# Mutating a minibinder against a YgjP-like metallopeptidase domain

The target is a YgjP-like metallopeptidase domain-containing protein from Commensalibacter.

Target sequence: MLIPPCGGSNPPTPAILYYDIIVPFKICFILDYPVKHFDFSCKNQKFNCQLHLTHNHNRNRITLEITTDKIIKIKAHPSVSHQRVLEILDYHKNWIFTNPIFQESHYQYINHEKHLYLRHLYPLKILKITNQAQTIQLIDHHIAITVRENFPSSIYSMLQNWYKFEALEVFSERLSLLKSRIC

Starting binder sequence: MKELKFRIPKEKLNGYNRPAALEILEEFEREVEELMKTAINLDPEMYQEDGNVYFTVTYKEKQ

Structure prediction before any mutation:
């Protein structure tokens, strides 16, 4: 089993990088290189890739984004080799293959269906309930969901809210650590 | 007073995109660390608006 290069001394997890940077007195424009198009093959599926090279990008970082039009967008400094890009894509192949944007039309949101959580796949365990609070949690290597209405849209909504809640907890912790380093 | 603001779109707050959201936060952290070299009164904050998450820092350049 190949482990993605996330974790350790804070190497970033495989990631989509979105940012809107507002820098009132800093305007940096470098003419972008022509976008390079190629395919990445993983588990008998081809993924359309766009490589965007810009001098403004960190020389030591390759960023990956999966767009809603089902393209893997890659941003890197021009000094980064194509072979290095391929290595990064291969290292993150499980994240790419299981990404909901590529798999969205194939998810049924049913028991035993495997969903990604923190780089690992876990089967859903869905229990319909009445007159109780709905829950979602990781128990016994399952994403355990108790839900009043067992519709795909209900399961989707619970999963997305749970993922968001988990992310916000991590963000708050990281911001607190950043604040402590400033003072 | 100057401001640097990063945005994590609400579409990227789902569980499959948490690594991507963390990359945005990590870039914000790196920019704040660079600002620490040349700026004072750094005040980083996180807030939510219209489902999006924003990280912002206000600061003054050393003059």
């Amino acid at each position: 089993m190949l482990i993605p290069p996330c974790g350790g001394s804070n190497p970033p997890t495989p990631a989509i990088l979105y940012y809107d940077i507002i820098v009132p007195f800093k305007i940096c424009f470098i003419l972008d290189y022509p976008v390079k198009h190629f395919d990445f093959s993983c588990k008998n599926q081809k993924f359309n890739c766009q490589l965007h090279l810009t001098h403004n990008h960190n020389r030591n970082r390759i960023t990956l984004e999966i767009t809603t039009d089902k393209i893997i967008k890659i941003k890197a400094h021009p000094s980064v080799s194509h072979q290095r890009v391929l290595e990064i894509l291969d290292y993150h192949k499980n994240w790419i293959f299981t990404n909901p944007i590529f798999q969205e039309s194939h998810y049924q949101y049913i028991n035993h269906e495997k969903h990604l959580y923190l780089r690992h796949l876990y089967p859903l365990k869905i229990l319909k309930i009445t007159n109780q609070a709905q829950t979602i949690q990781l128990i016994d290597h399952h994403i355990a969901i108790t839900v009043r209405e067992n519709f795909p849209s209900s399961i989707y909504s619970m999963l997305q809210n749970w993922y968001k809640f988990e992310a916000l907890e991590v963000f708050s912790e990281r911001l607190s650590l950043l604040k402590s380093r400033i003072c | 007073m100057k401001e640097l603001k990063f945005r994590i779109p609400k579409e990227k707050l789902n569980g499959y995109n948490r690594p991507a959201a963390l990359e945005i936060l990590e870039e914000f952290e790196r920019e704040v660390e660079e600002l620490m070299k040349t700026a004072i009164n750094l005040d980083p904050e996180m807030y939510q608006e219209d489902g999006n998450v924003y990280f912002t820092v206000t600061y003054k350049e050393k003059q």

Every structure and binding outcome described here comes from computation rather than experiment.

Design 1. Variant L13M+L25K+P44S is predicted to be a severely compromised binder. In the starting design, binder L13 and L25 both lie against target F171, while binder P44 nestles among target L175, L178, K179 and I182. The variant cannot be placed reliably on the target. Putting a charged lysine and a polar serine at largely nonpolar sites is a plausible cause, but no single mutation can be blamed. The starting design remains the incumbent, meaning the best so far.

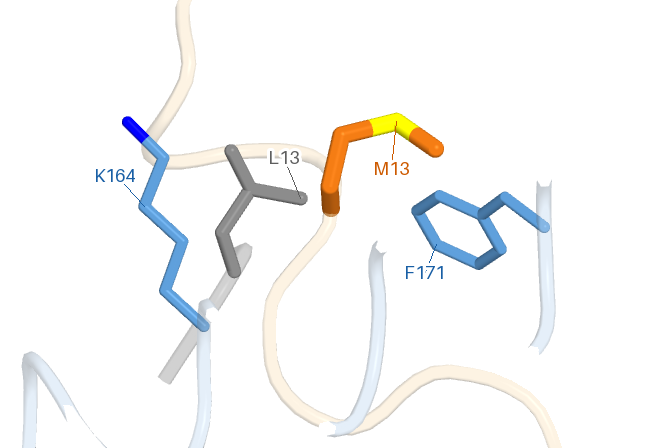
Binder L13M near target K164 and F171, overlaid on the earlier pose, with the old side chain gray, the new one orange and target residues blue. The close-ups each come from a single predicted structure, whose polar contacts are dashed; the description keeps to bonds found in a majority of the models.

Design 2. The predicted outcome of E33Q for target engagement is essentially no change. E33, on the binder's helix, forms a salt bridge with target R181, which neutral glutamine only grazes in a shifted pose. That charge pair seems dispensable, although the incumbent keeps it.

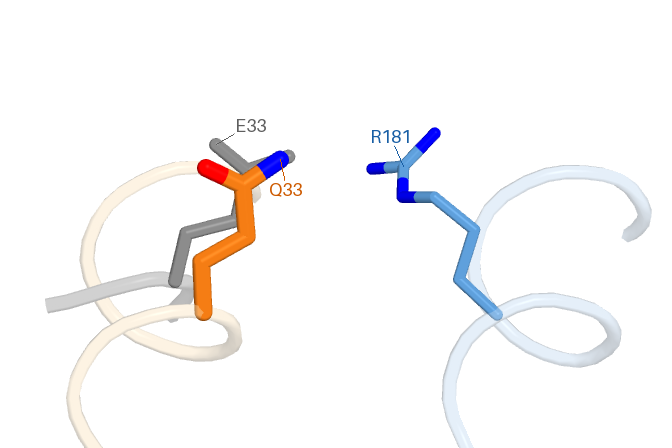
Binder E33Q beside target R181.

Design 3. The sequence containing Q48F is expected to bind more loosely. Q48, on the binder's second strand, rests against target L168. Phenylalanine might seem a natural partner for leucine, yet the variant has no dependable modelled placement. The rigid ring may be too bulky here, and the mutation is dropped.

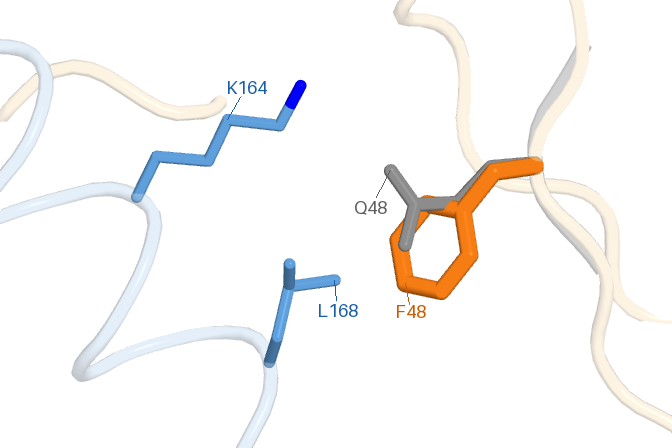
Binder Q48F overlaid on the earlier pose, near target K164 and L168.

Design 4. In mutant N14D, predicted binding is preserved. This binder loop position only brushes target Q160 and Y163, whether it holds an amide or an acid, which may be why the added charge matters little. The incumbent stands.

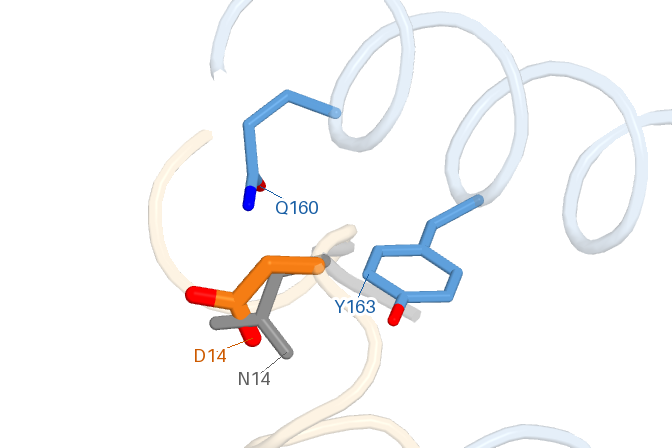
Binder N14D with target Q160 and Y163.

Design 5. Variant R18L+P19D+A21S behaves as an improved binder in the prediction. On the binder's helix, R18 touches target A167, whereas L18 also reaches target Y117 and L118, a nonpolar patch suited to leucine. Binder P19 has no lasting contact, but D19 lies against target R119 and hydrogen-bonds to its backbone. Binder S21 sits against target F171, which alanine only skims. The binder shifts, and its L13 leaves target K164. The mutations cannot be credited separately, and all three pass into the new incumbent.

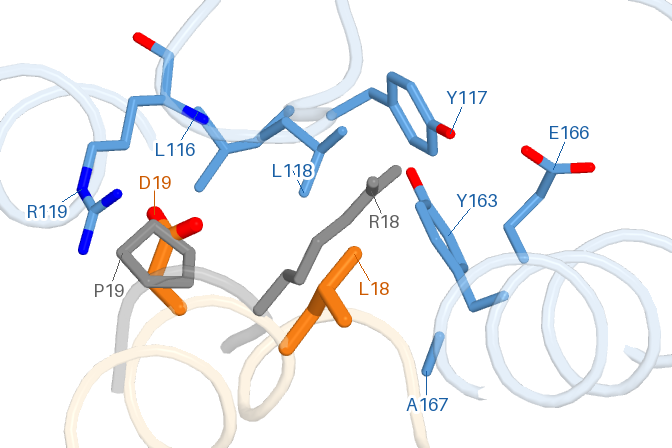
Binder R18L+P19D with target residues including Y117, L118, R119 and A167.

Design 6. For E27L, the computed outcome is no real change in engagement. Binder E27, on the helix, makes glancing contact with target L2, and leucine finds no steady partner as the pose moves. A nonpolar side chain presumably offers little with nothing to bury against. It is not kept.

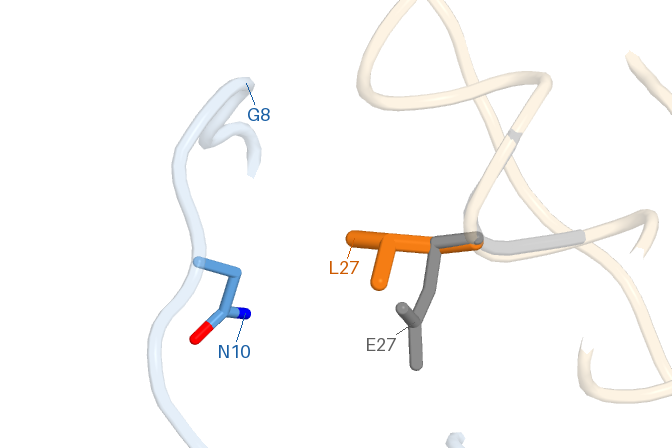
Binder E27L near target G8 and N10, with the old binder overlaid on the new pose.

Design 7. The sequence containing N17M is predicted to bind about as tightly as the incumbent. Binder N17, early in the helix, has no consistent contact, and methionine just reaches target N99 in an altered pose. The position appears peripheral, and N17 stays.

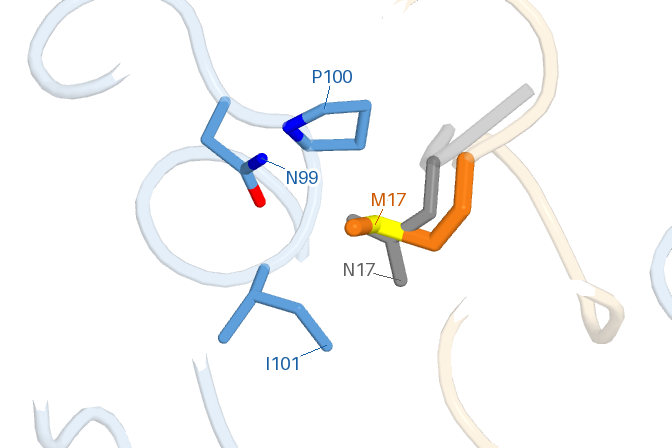
Binder N17M near target N99, P100 and I101, with the old binder overlaid on the new pose.

Design 8. Mutant Q48I shows preserved binding in the model. The binder moves, but isoleucine meets target L168 just as glutamine does. Together with Q48F, this suggests that making this strand position greasier brings no benefit by itself. The incumbent is unchanged.

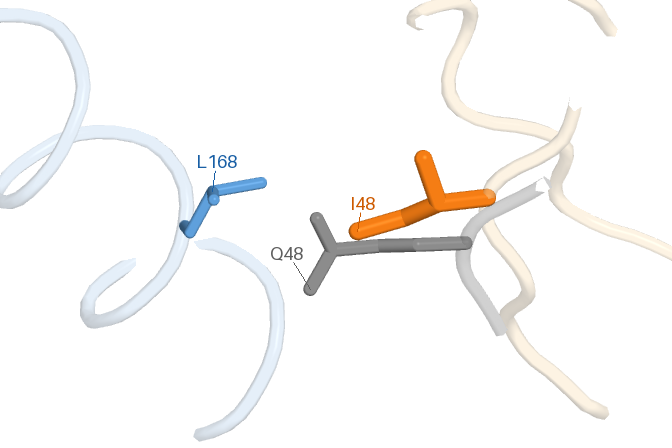
Binder Q48I beside target L168.

Design 9. Variant D19I+L22F+F55Q is predicted to be roughly equivalent to the incumbent. Binder I19 gives up aspartate's hydrogen bond but lies against target L118 and R119. Binder F22 retains leucine's contacts with target L118 and F171 and adds A167 and V170. On the binder's third strand, F55Q loses target F171, while binder V53 meets that ring and L13 regains target K164 in the new pose. Gains and losses may cancel, and none of the mutations is carried forward.

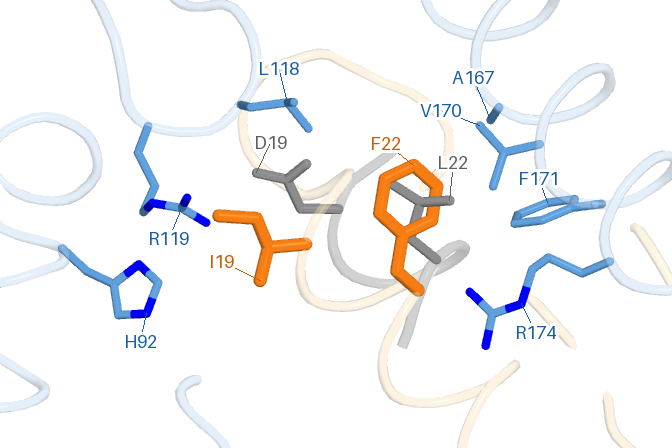
Binder D19I+L22F with target residues including L118, R119, A167, V170 and F171.

Design 10. The predicted outcome of L13D+Y16L+S21V is a loss of engagement. Binder L13 covers target F171, whereas D13 only flanks target I101, E104 and Y156. Binder Y16 leans on target P100 and Y107, whereas L16 merely grazes target Y163. Binder V21, like serine, touches target F171. The shifted helix picks up other contacts through binder L18, D19 and L22, apparently without making up for the lost packing. The individual effects are unresolved, and the incumbent stays.

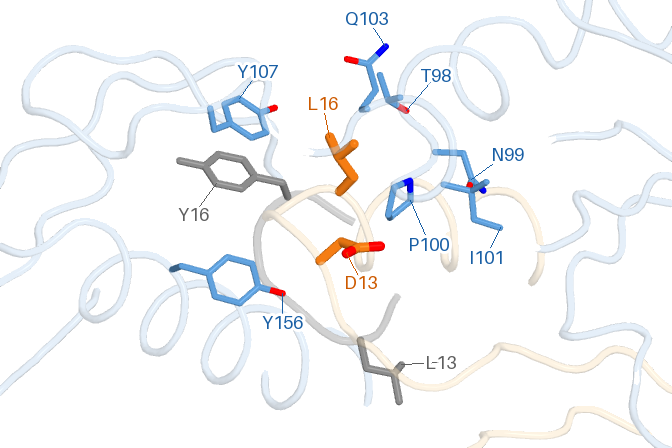
Binder L13D+Y16L near target P100, I101, Y107 and Y156, with the old binder overlaid on the new pose.

Design 11. The sequence containing P44I binds with about the same predicted tightness. On the binder's second strand, isoleucine keeps proline's contacts with target L178, K179 and I182 but loses L175. It adds a backbone hydrogen bond to target K179, while binder L25 and F28 move onto target L175. The site seems to accept another nonpolar residue, but P44 is retained.

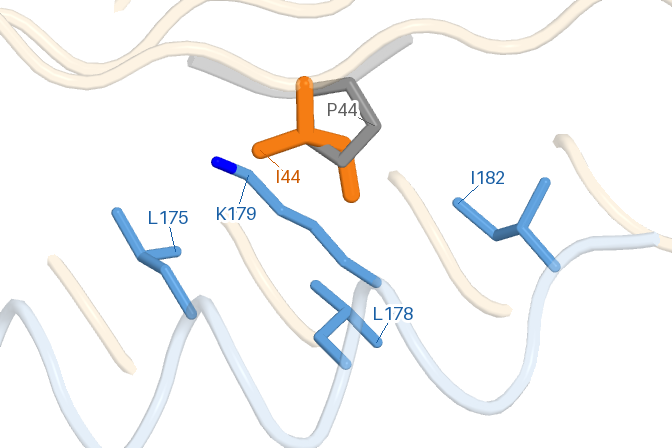
Binder P44I among target L175, L178, K179 and I182, with the old binder overlaid on the new pose.

Design 12. In mutant G15S, computed binding is preserved. G15, at the start of the binder's helix, hydrogen-bonds through its backbone to target Q160. Serine instead rests on target Y163 as the pose adjusts. This looks like an even trade, and G15 stays.

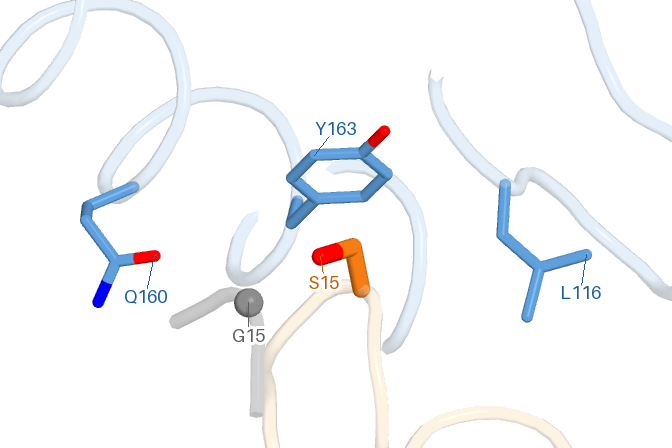
Binder G15S with target L116, Q160 and Y163.

Design 13. Variant Q48E is predicted to be an improved binder. Glutamate touches target L168 as glutamine does, but the binder repositions: its L13 gains target K164 and A167, and its S21 leaves target F171. With isoleucine neutral and phenylalanine unfavorable, a flexible, negatively charged side chain seems to suit this position. E48 shows no salt bridge, however, so its own contacts do not explain the gain. This becomes the incumbent.

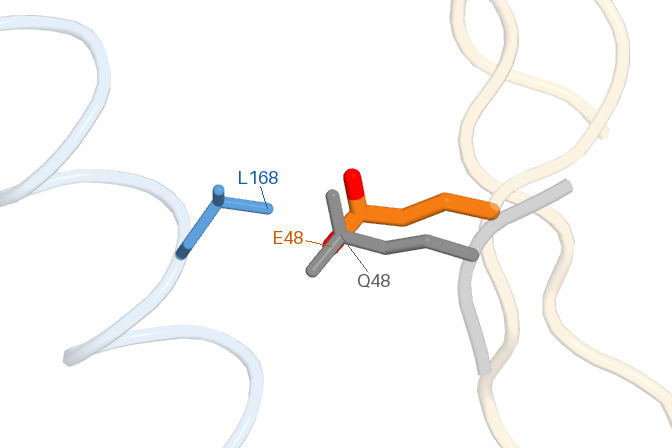
Binder Q48E beside target L168.

Design 14. For I24F+F28V+M46L, the computed outcome is a large loss of engagement. On the binder's helix, I24F loses target Y19, and F28V exchanges a ring resting on target L178 for a short branch that scarcely reaches L175. On the second strand, M46L keeps target S172 but trades F171 for L175. Binder F55 also slides from target F171 to L175, although binder S21 regains F171. Poorer coverage of target F171 and L178 may explain the result, but no mutation is isolated. All three are discarded.

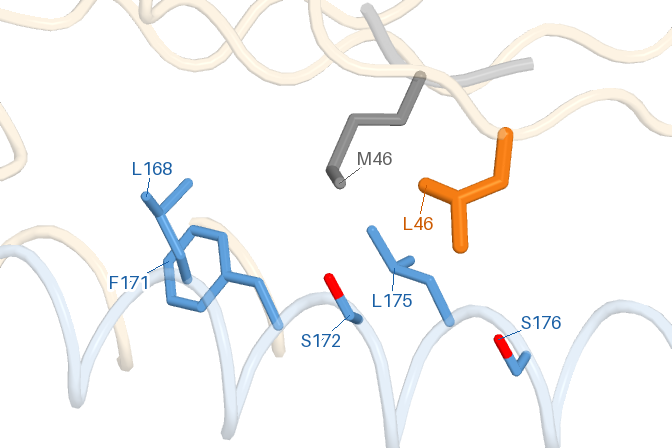
Binder M46L with target L168, F171, S172, L175 and S176.

Design 15. The sequence containing K12P is expected to bind more tightly. In the incumbent, binder loop residue K12 has no stable partner, whereas proline settles against target A167. In the shifted pose, binder Y16 and D19 gain target L116, and binder S21 returns to target F171. Meanwhile binder L13 leaves target A167 and F171, and binder Y16 loses a backbone hydrogen bond to target W95. Proline may help by stiffening the loop as well as adding nonpolar contact. It joins the incumbent.

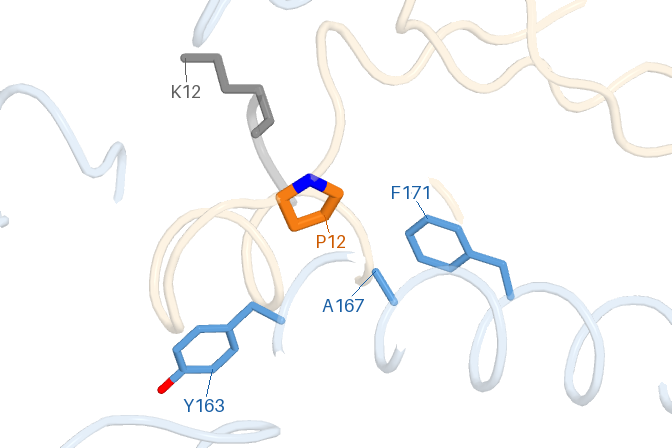
Binder K12P near target Y163, A167 and F171, with the old binder overlaid on the new pose.

Design 16. Mutant V32W shows diminished predicted binding. V32, on the binder's helix, contacts target L178, and tryptophan extends to I182 as well. But the binder moves, taking its M46 and F55 off target F171 while its F6 arrives there. The large ring probably disturbs a close fit, so V32 is kept.

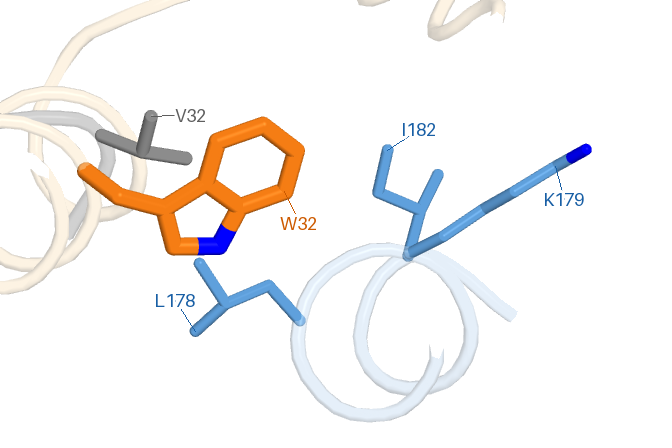
Binder V32W with target L178, K179 and I182.

The best design overall carries K12P+R18L+P19D+A21S+Q48E. It is predicted to bind far better than the starting design, and its interface is modelled with confidence.

Final binder sequence: MKELKFRIPKEPLNGYNLDASLEILEEFEREVEELMKTAINLDPEMYEEDGNVYFTVTYKEKQ

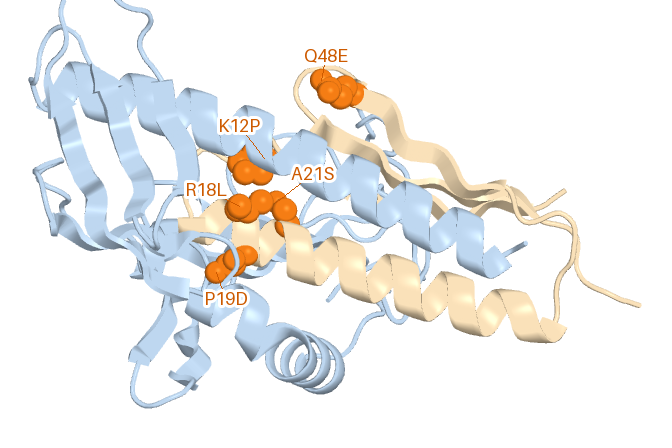
The final complex, with the target pale blue, the binder pale orange and side chains that differ from the start as orange spheres.

The predictions favor a binder that covers the target helix from A167 to I182 with mostly nonpolar side chains. Binder I8, S21, L25, M46, V53 and F55 surround target F171. Further along, binder F28 and V32 meet target L178, and binder M36, L42 and P44 meet target I182, with isoleucine also tolerated at position 44.

They also favor engaging the target's L116 to R119 stretch through a nonpolar binder L18 and a hydrogen-bonding D19, a benefit seen only together with S21. The clearest individual gains come from binder P12 against target A167 and binder E48 beside target L168. Binder E26, E29, E33 and E45 pair with target R119, R174, R181 and K179 respectively, although the E33 bridge appears optional.

The predictions disfavor large aromatic rings at binder positions 32 and 48. They also disfavor combinations that make positions 13, 25 and 44 polar or strip the rings from 16 and 28, though those effects are never separated from accompanying mutations. Adding nonpolar side chains at peripheral binder positions 17 and 27 brings no predicted benefit.